# Mutating an antibody Fv against a Gryllotalpicola N-acetyltransferase

Our starting design is an antibody Fv set against an N-acetyltransferase from Gryllotalpicola.

Target: MDDSDTTVRDTGSRYLIAIGATDAGFLEYLDQGPRRVFLHTEVSPEFGGRGLAGQLVRAALDDVRAQGKRLVNFCPYVAGFLEKNHEWDELIDRPTPAVLEAVRAYSDR

Starting design: VH: EVQLVESGGGLVQPGGSLRLSCAASGLTVSDYPMRWVRQAPGKGLEWVSLILILGGTYYADSVKGRFIISRHNSKNILYLQMNSLRAEDTAVYFCARQRFAGYLDVWGQGTAVTVSA VL: DIQLTQSPSFLSASVGDRVTITCRASQGVYIAVAWYQQKPGRAPKLLIYAAAILKSGVPSRFSGSGSGTVFTLTISSLQPEDFATYYCQQSLTDAITFGQGTKLEIK

Predicted complex (target, then binder):
Amino acid sequence: MDDSDTTVRDTGSRYLIAIGATDAGFLEYLDQGPRRVFLHTEVSPEFGGRGLAGQLVRAALDDVRAQGKRLVNFCPYVAGFLEKNHEWDELIDRPTPAVLEAVRAYSDR
Amino acid sequence: EVQLVESGGGLVQPGGSLRLSCAASGLTVSDYPMRWVRQAPGKGLEWVSLILILGGTYYADSVKGRFIISRHNSKNILYLQMNSLRAEDTAVYFCARQRFAGYLDVWGQGTAVTVSA
Amino acid sequence: DIQLTQSPSFLSASVGDRVTITCRASQGVYIAVAWYQQKPGRAPKLLIYAAAILKSGVPSRFSGSGSGTVFTLTISSLQPEDFATYYCQQSLTDAITFGQGTKLEIK
């Protein structure tokens, strides 16, 4: 499959990566005030090994910056990505009490 | 209200097969990563298998090629097909719901599997 | 696989004591650590997730801390119902692992 067919879109709770018309993966998030909180990243096994998770995370981080938001990360995949890629380091906040309460509320659902 | 209930355990001879079921209520199994975790008598916890929201499946090395995780979305049931069973597969098998950052917030009470000649 | 080593493996303590259990990972696991309580014949019960977040309904005497390779579970004032085995779990990757467990007995 060709990288030129790869798109990322925001649904309001997930970033979706697609190849052509086929959704191949997602990054789930929630917003709390000025902070976007990353929770979970998944790429379909049919599309594994093509770097789609990295492309998805890169696109999501660029969007957080473009929207003027901050990042709080709980996703282990994104944590590993950020250790190797420092272009977004200025976006990263530690969890605030309000973020922790939002995450607990999300977890209780 | 959220509940997982395992069934299908029992006594089986080495080389035999069993299918475990995990019936969910108060949650939809296809909305979450779901896991099987086992515990041998007197031992600790060992993950066995994972099915992700998008359907990717993963297995511990000790069961790879012998066990198959699956789900039936309309029945809201998670399965573990266990083939070529060995004595070391003897354990209580739990199904569990995974949440973000990999924690397991809902567990069934487990179903016991004994593999013995 | 990422190995988790708990210390101590066995602990005997009195009601009211402060108890600390340590979990060491063989490599960094970020904050992807959870703690579980298991009583004999029962399923594990989640106490702490994301290293430090207390699960709703869990008594506030339980707390978690740590990041990277070393994590702790603390019970600030031990109660009789806290007799159980405690497990840490890492989930940096899909190949999750558990510590070997810490059996806590109340004197």
């Amino acid at each position: 499959m060709d990288d030129s067919d790869t798109t990322v879109r925001d649904t309001g709770s997930r970033y979706l990566i697609a190849i052509g018309a086929t959704d191949a993966g997602f990054l789930e998030y929630l917003d709390q005030g000025p902070r976007r909180v990353f929770l979970h990243t998944e790429v379909s096994p049919e599309f594994g090994g093509r770097g789609l998770a990295g492309q998805l995370v890169r696109a999501a981080l660029d969007d957080v910056r473009a929207q003027g938001k901050r990042l709080v990360n709980f996703c282990p995949y994104v944590a590993g990505f950020l250790e190797k890629n420092h272009e977004w380091d200025e976006l990263i906040d530690r969890p605030t009490p309000a973020v922790l309460e939002a995450v607990r509320a999300y977890s209780d659902r | 209200e959220v509940q997982l209930v395992e069934s299908g355990g029992g006594l089986v001879q080495p080389g035999g097969s069993l299918r475990l079921s995990c019936a969910a209520s108060g949650l939809t199994v296809s909305d979450y990563p779901m896991r099987w975790v086992r515990q041998a008598p007197g031992k600790g916890l060992e993950w066995v298998s994972l099915i992700l929201i998008l359907g990717g499946t993963y297995y511990a090395d000790s069961v790879k090629g012998r066990f198959i995780i699956s789900r039936h979305n309309s029945k809201n049931i998670l399965y573990l097909q266990m083939n070529s069973l060995r004595a070391e597969d003897t354990a209580v098998y739990f199904c569990a719901r995974q949440r973000f950052a990999g924690y397991l917030d809902v567990w069934g009470q487990g179903t016991a599997v004994t593999v013995s000649a | 696989d990422i190995q988790l080593t708990q210390s101590p493996s066995f602990l005997s303590a009195s009601v009211g004591d402060r108890v600390t259990i340590t979990c060491r990972a063989s490599q960094g696991v970020y904050i992807a650590v959870a703690w579980y309580q298991q009583k004999p014949g029962r399923a594990p019960k989640l106490l702490i997730y994301a290293a430090a977040i207390l699960k709703s309904g869990v008594p506030s005497r339980f707390s978690g801390s740590g990041s990277g390779t070393v994590f702790t579970l603390t019970i600030s004032s031990l109660q009789p119902e806290d007799f159980a085995t405690y497990y840490c779990q890492q989930s940096l990757t899909d190949a999750i692992t558990f510590g070997q467990g810490t059996k806590l007995e109340i004197k």

Binder residues carry H: or L: for the heavy or light chain, numbered sequentially along each; target residues have no prefix. All structures and binding changes here are computed, and none is confirmed by measurement.

CDR-H2 lies against the target's Phe26 and Glu42 through Ser44. From CDR-H3, H:Phe100 nestles among Leu39, Phe74, Val103 and Tyr106. CDR-L1 meets the stretch around Phe74, and CDR-L2 follows the helix bearing Arg104, Ser107 and Asp108. Each mutant is compared with the working design, the best so far.

## H:P33Y and L:Y49S

H:Pro33 grazes His40 and Glu42, while framework residue L:Tyr49 hydrogen-bonds to Ser107. Would you expect this mutant to bind better or worse?

Far worse, by prediction. H:Tyr33 hydrogen-bonds to His40 and Glu42, but L:Ser49 loses steady contact, and L:Leu54's backbone bond to Arg104 disappears. The light chain's loosened hold may outweigh the gains.

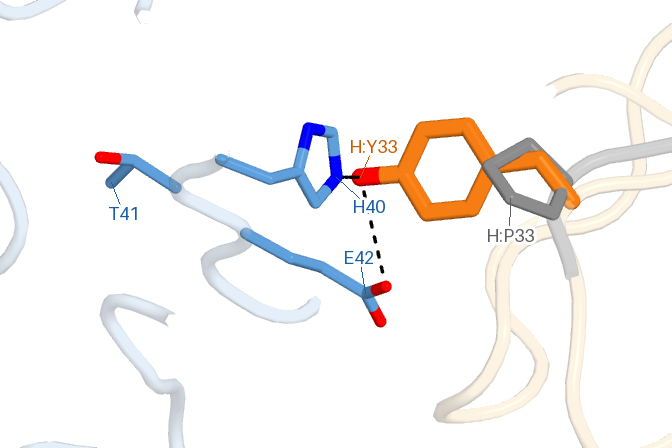
H:P33Y beside His40 and Glu42, with the old side chain gray, the new one orange and target residues blue. The close-ups each come from a single predicted structure, whose polar contacts are dashed; only those that persist from model to model count as bonds in the text.

## H:F100P and H:Y103E

H:Phe100 fills its hydrophobic niche, and H:Tyr103 hydrogen-bonds to Ser107. Do these mutations reduce affinity?

Yes, predicted affinity falls. Proline keeps Leu39 and Tyr106 but gives up Phe74 and Val103, and glutamate hardly reaches Ser107. A half-empty niche is a plausible cause.

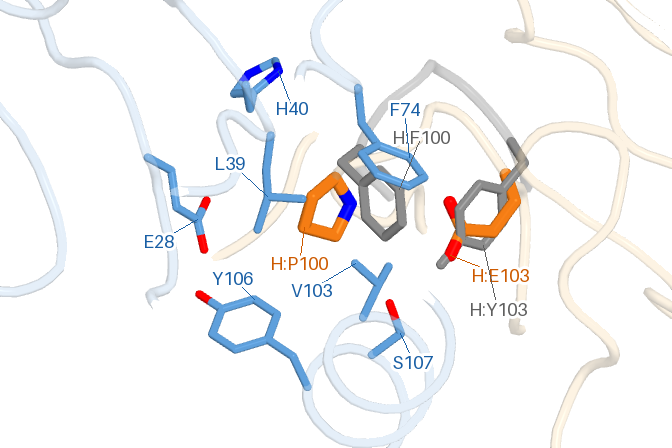
H:F100P and H:Y103E near Leu39, Phe74, Val103, Tyr106 and Ser107.

## H:G55Q and L:I53T

H:Gly55 skims Pro45; L:Ile53 rests against Phe74, Leu100 and Arg104. Does this pair make a better binder?

No, it is predicted to be much the same. Glutamine remains peripheral, threonine keeps only Arg104, and L:Tyr49 lets go of Ser107. The contacts do not explain why these losses cost so little.

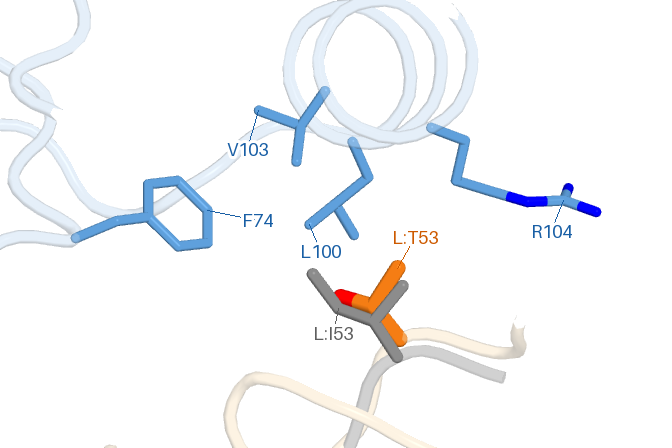
L:I53T among Phe74, Leu100, Val103 and Arg104.

## H:L52F and L:L54F

H:Leu52 leans on Glu42, and L:Leu54 bonds to Arg104 through its backbone. Is binding improved over the working design?

No, computed binding is on a par. Both phenylalanines reproduce the old contacts, as one might expect where a bond needs only the backbone.

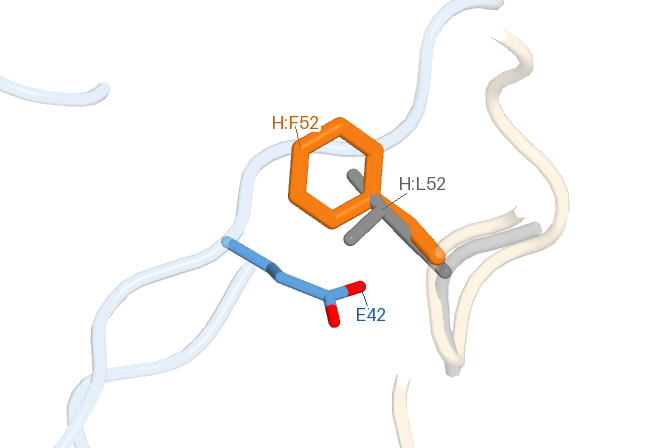
H:L52F next to Glu42.

## H:I53H and L:K55D

H:Ile53 touches Phe26 and makes a backbone bond to Glu42; L:Lys55 brushes Arg104. If we order this mutant, should we expect stronger or weaker binding?

Weaker, in the model. Histidine preserves both contacts, but aspartate sits near the like-charged Asp108, whose bond to L:Ser56 is lost. Repulsion may contribute.

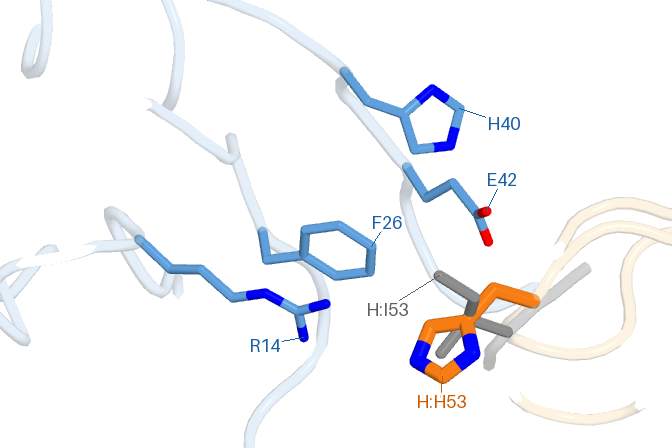
H:I53H near Phe26 and Glu42.

## H:L52E and H:F100I

Here the mutations replace the leucine against Glu42 and the phenylalanine in the niche. Does affinity suffer?

No, predicted affinity holds, even with H:Glu52 near Glu42's negative charge. Isoleucine reaches all the phenylalanine's partners, as proline did not, suggesting that hydrophobic reach matters more than aromaticity.

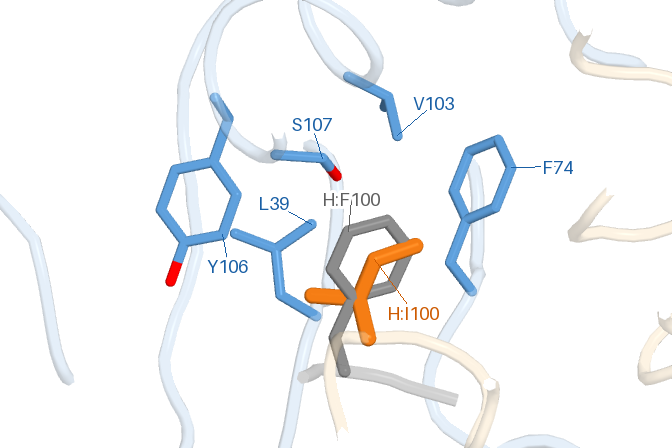
H:F100I among Leu39, Phe74, Val103 and Tyr106.

## H:L52Y and L:S91A

H:Leu52 contacts Glu42, and L:Ser91 only grazes Pro76. Do we get a better binder?

No, the prediction is about level. Tyrosine adds His40, while alanine stays marginal. Elsewhere, H:Tyr103 and L:Tyr30 lose hydrogen bonds and H:Arg99 gains one, so the changes may cancel.

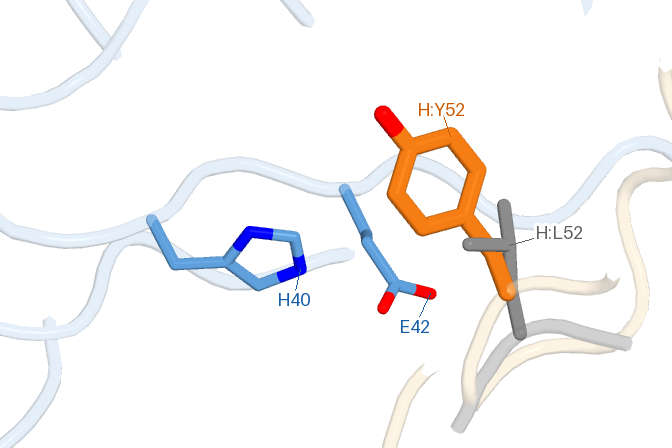
H:L52Y beside His40 and Glu42.

## H:P33H and H:I53V

H:Pro33 lies at the edge of His40 and Glu42; H:Ile53 holds Phe26 and Glu42. Has binding improved with this pair?

No, modelled binding declines. Histidine hydrogen-bonds to His40, but valine loses Phe26 and the backbone bond to Glu42. That may explain it, though both mutants replacing H:Pro33 fare poorly, so the proline could matter too.

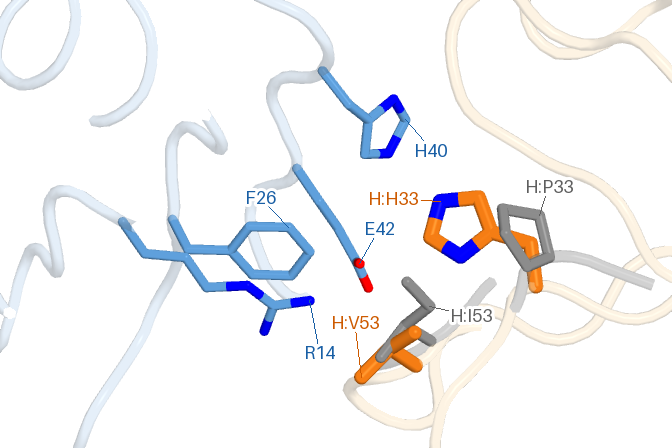
H:I53V and H:P33H near Phe26, His40 and Glu42.

## H:G56A and L:L92Y

H:Gly56 scarcely meets Pro45, and L:Leu92, in CDR-L3, scarcely meets Pro76. Would this mutant bind better or worse?

Better, by prediction, and it becomes the working design. Alanine's methyl group settles against Pro45, and tyrosine hydrogen-bonds to Glu83. Both turn near misses into contacts, so either could be responsible.

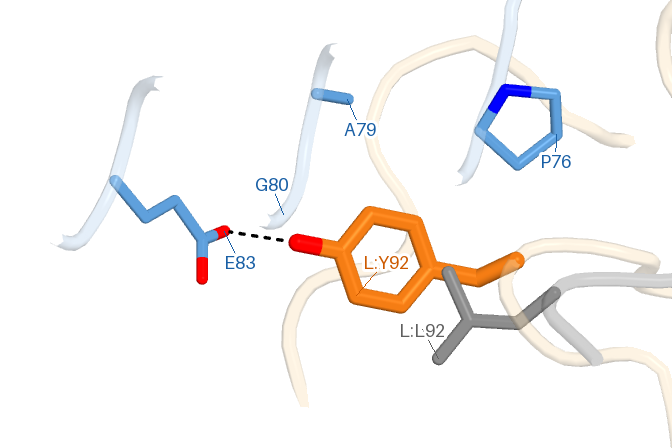
L:L92Y near Pro76, Gly80 and Glu83.

## L:A32F and L:D94P

L:Ala32 just brushes Pro76, and L:Asp94 has no lasting target contact. Do these mutations lower affinity?

No, they raise predicted affinity, and both join the working design. Phenylalanine spreads across Phe74, Cys75, Pro76 and Ala79, probably burying nonpolar surface that alanine could not reach. Proline stays off the target but might help by stiffening CDR-L3.

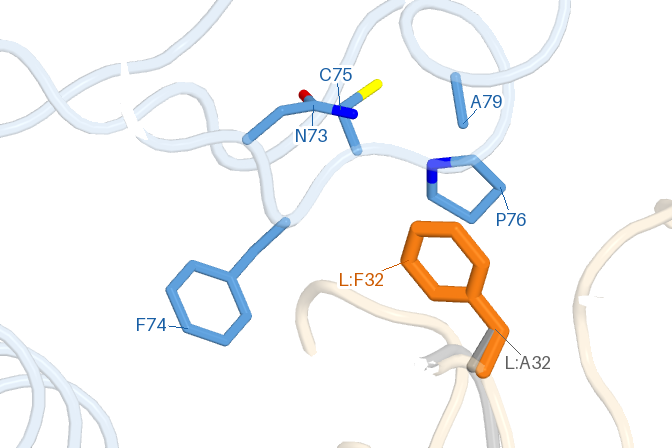
L:A32F against Phe74, Cys75, Pro76 and Ala79.

## H:R99M and L:Y92R

H:Arg99 hydrogen-bonds to the backbone of Tyr106 and Ser107; L:Tyr92 touches Gly80 and bonds to Glu83. Is the mutant a better binder?

No, it is computed to be about equal. Methionine loses those backbone bonds, while the new arginine forms a salt bridge with Glu83 and bonds to Pro76's backbone. Gain may offset loss.

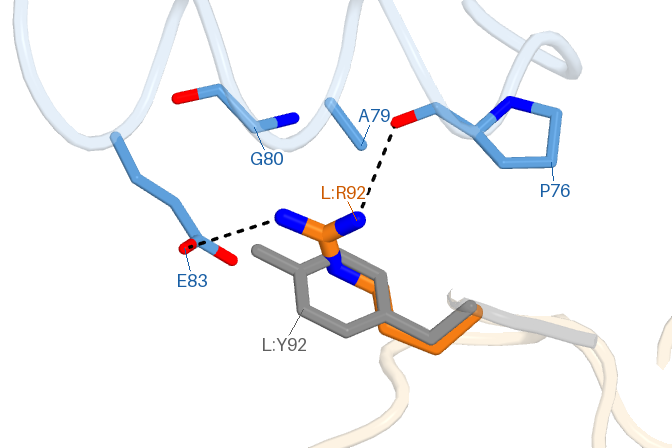
L:Y92R near Pro76, Gly80 and Glu83.

## H:R99H and L:Y30M

H:Arg99 holds the backbone of Tyr106 and Ser107, and L:Tyr30 now lies against Ala79 and Glu83. Does binding improve?

No, predicted binding is comparable. Histidine keeps the bond to Ser107, and methionine covers the tyrosine's partners. Neither original side chain seems indispensable.

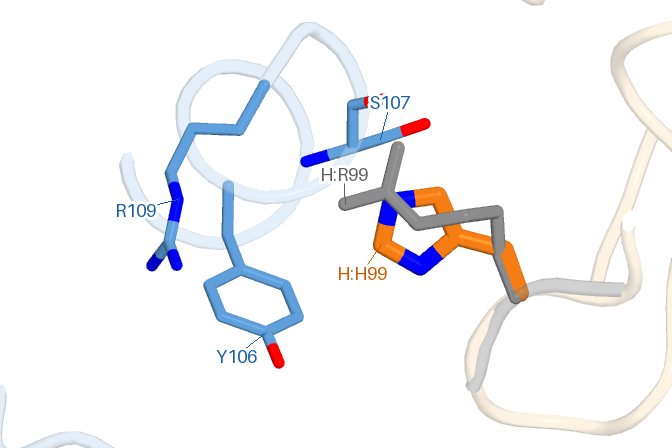
H:R99H beside Tyr106 and Ser107.

## H:A101K and L:Y49R

H:Ala101 makes a backbone-to-backbone bond with Phe74; L:Tyr49 now only skims Val103, Arg104 and Ser107. Should we expect tighter or looser binding?

Far looser, in the model. Lysine still bonds to Phe74's backbone, and arginine gains Ser107 and a salt bridge with Asp108. But the pose shifts, and CDR-H2 loses contacts with Phe26, Glu42 and Pro45. The long side chains may not fit the original arrangement.

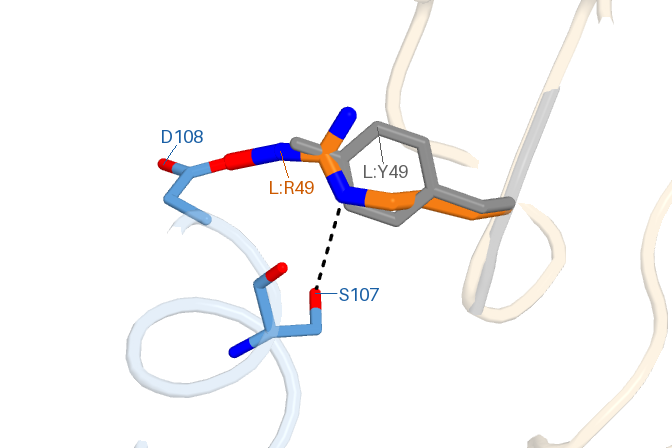
L:Y49R near Ser107 and Asp108, with the old binder laid onto the new pose.

## L:Y30H and L:K55Q

L:Tyr30 covers Ala79 and Glu83, and L:Lys55 now hydrogen-bonds to Ser107. Is affinity reduced?

No, predicted affinity stays about where it was. Histidine adds a bond to Glu83, perhaps compensating as glutamine gives up the bond to Ser107 and L:Ser56 releases Asp108.

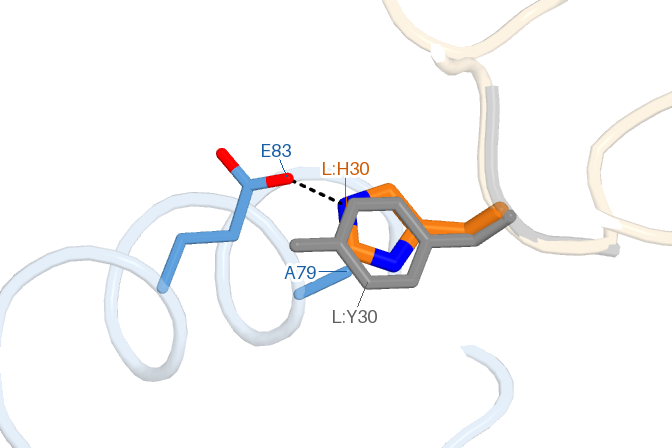
L:Y30H beside Ala79 and Glu83.

## H:L52Y and L:S56D

H:Leu52 rests on Glu42, and L:Ser56 hydrogen-bonds to Asp108. Does this combination make a better binder?

No, the model finds little difference. Tyrosine again adds His40, while aspartate trades the hydrogen bond for a like-charge contact with Asp108. Perhaps water softens the repulsion there.

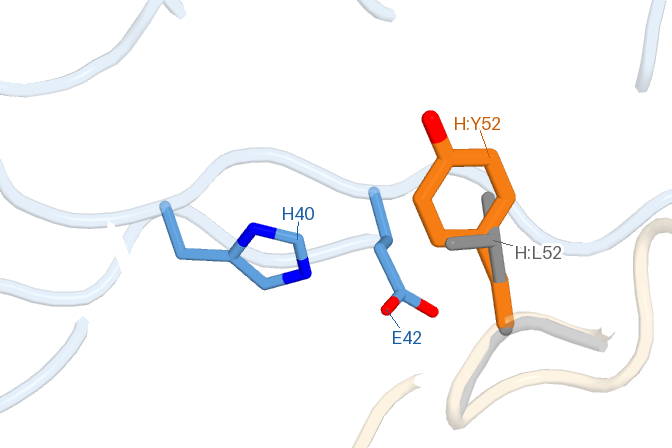
H:L52Y next to His40 and Glu42.

## L:F32W and L:K55H

L:Phe32 spans Phe74, Cys75, Pro76 and Ala79, and L:Lys55 bonds to Ser107. Is binding better than in the working design?

No, predicted binding drops. Tryptophan keeps those contacts and adds a bond to Phe74's backbone, while the bonds to Ser107 and Asp108 from L:Lys55 and L:Ser56 vanish. The glutamine mutant tolerated the same losses, so the contacts leave this unexplained; tryptophan may be too bulky.

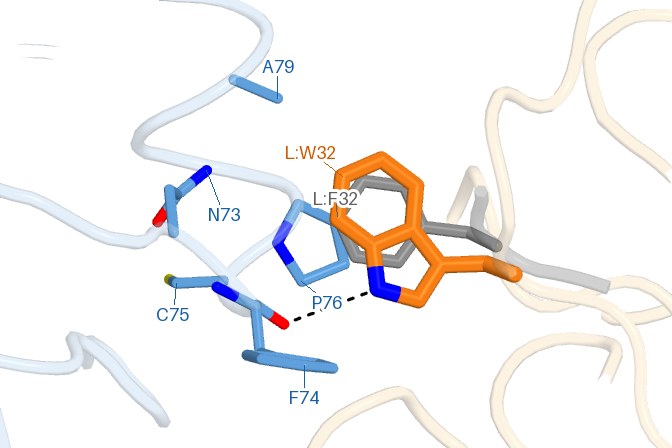
L:F32W against Phe74, Cys75, Pro76 and Ala79.

## The resulting design

The best design carries H:G56A, L:L92Y, L:A32F and L:D94P. It is predicted to bind far better than the start, with a confidently modelled interface.

Final design: VH: EVQLVESGGGLVQPGGSLRLSCAASGLTVSDYPMRWVRQAPGKGLEWVSLILILGATYYADSVKGRFIISRHNSKNILYLQMNSLRAEDTAVYFCARQRFAGYLDVWGQGTAVTVSA VL: DIQLTQSPSFLSASVGDRVTITCRASQGVYIFVAWYQQKPGRAPKLLIYAAAILKSGVPSRFSGSGSGTVFTLTISSLQPEDFATYYCQQSYTPAITFGQGTKLEIK

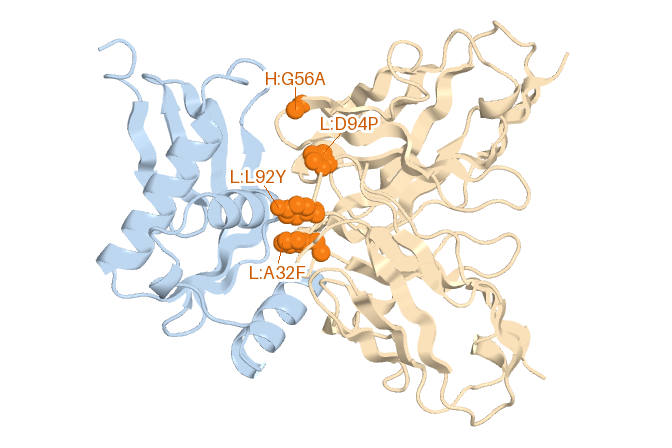
The final complex, with the target pale blue, the binder pale orange and side chains that differ from the start as orange spheres.

## What this target wants

Because the mutations come in pairs, individual preferences remain inferences. The predictions favor nonpolar cover on both sides of the target's Phe74: phenylalanine or isoleucine at H:100, reaching Leu39, Val103 and Tyr106, and phenylalanine at L:32, reaching Pro76 and Ala79. They favor keeping H:Ile53 and H:Leu54 against Phe26 and Glu42, alanine at H:56 against Pro45, and a hydrogen-bond donor such as tyrosine or arginine at L:92 for Glu83. L:Pro94 may help indirectly, while H:52, H:99 and L:30 appear tolerant.

They weigh against replacing L:Tyr49, H:Pro33 or H:Ile53, and suggest avoiding proline at H:100, lysine at H:101, tryptophan at L:32, and aspartate or histidine at L:55. Above all, they favor adding contacts that leave the existing hold intact, since a new hydrogen bond or salt bridge does not by itself ensure better predicted binding.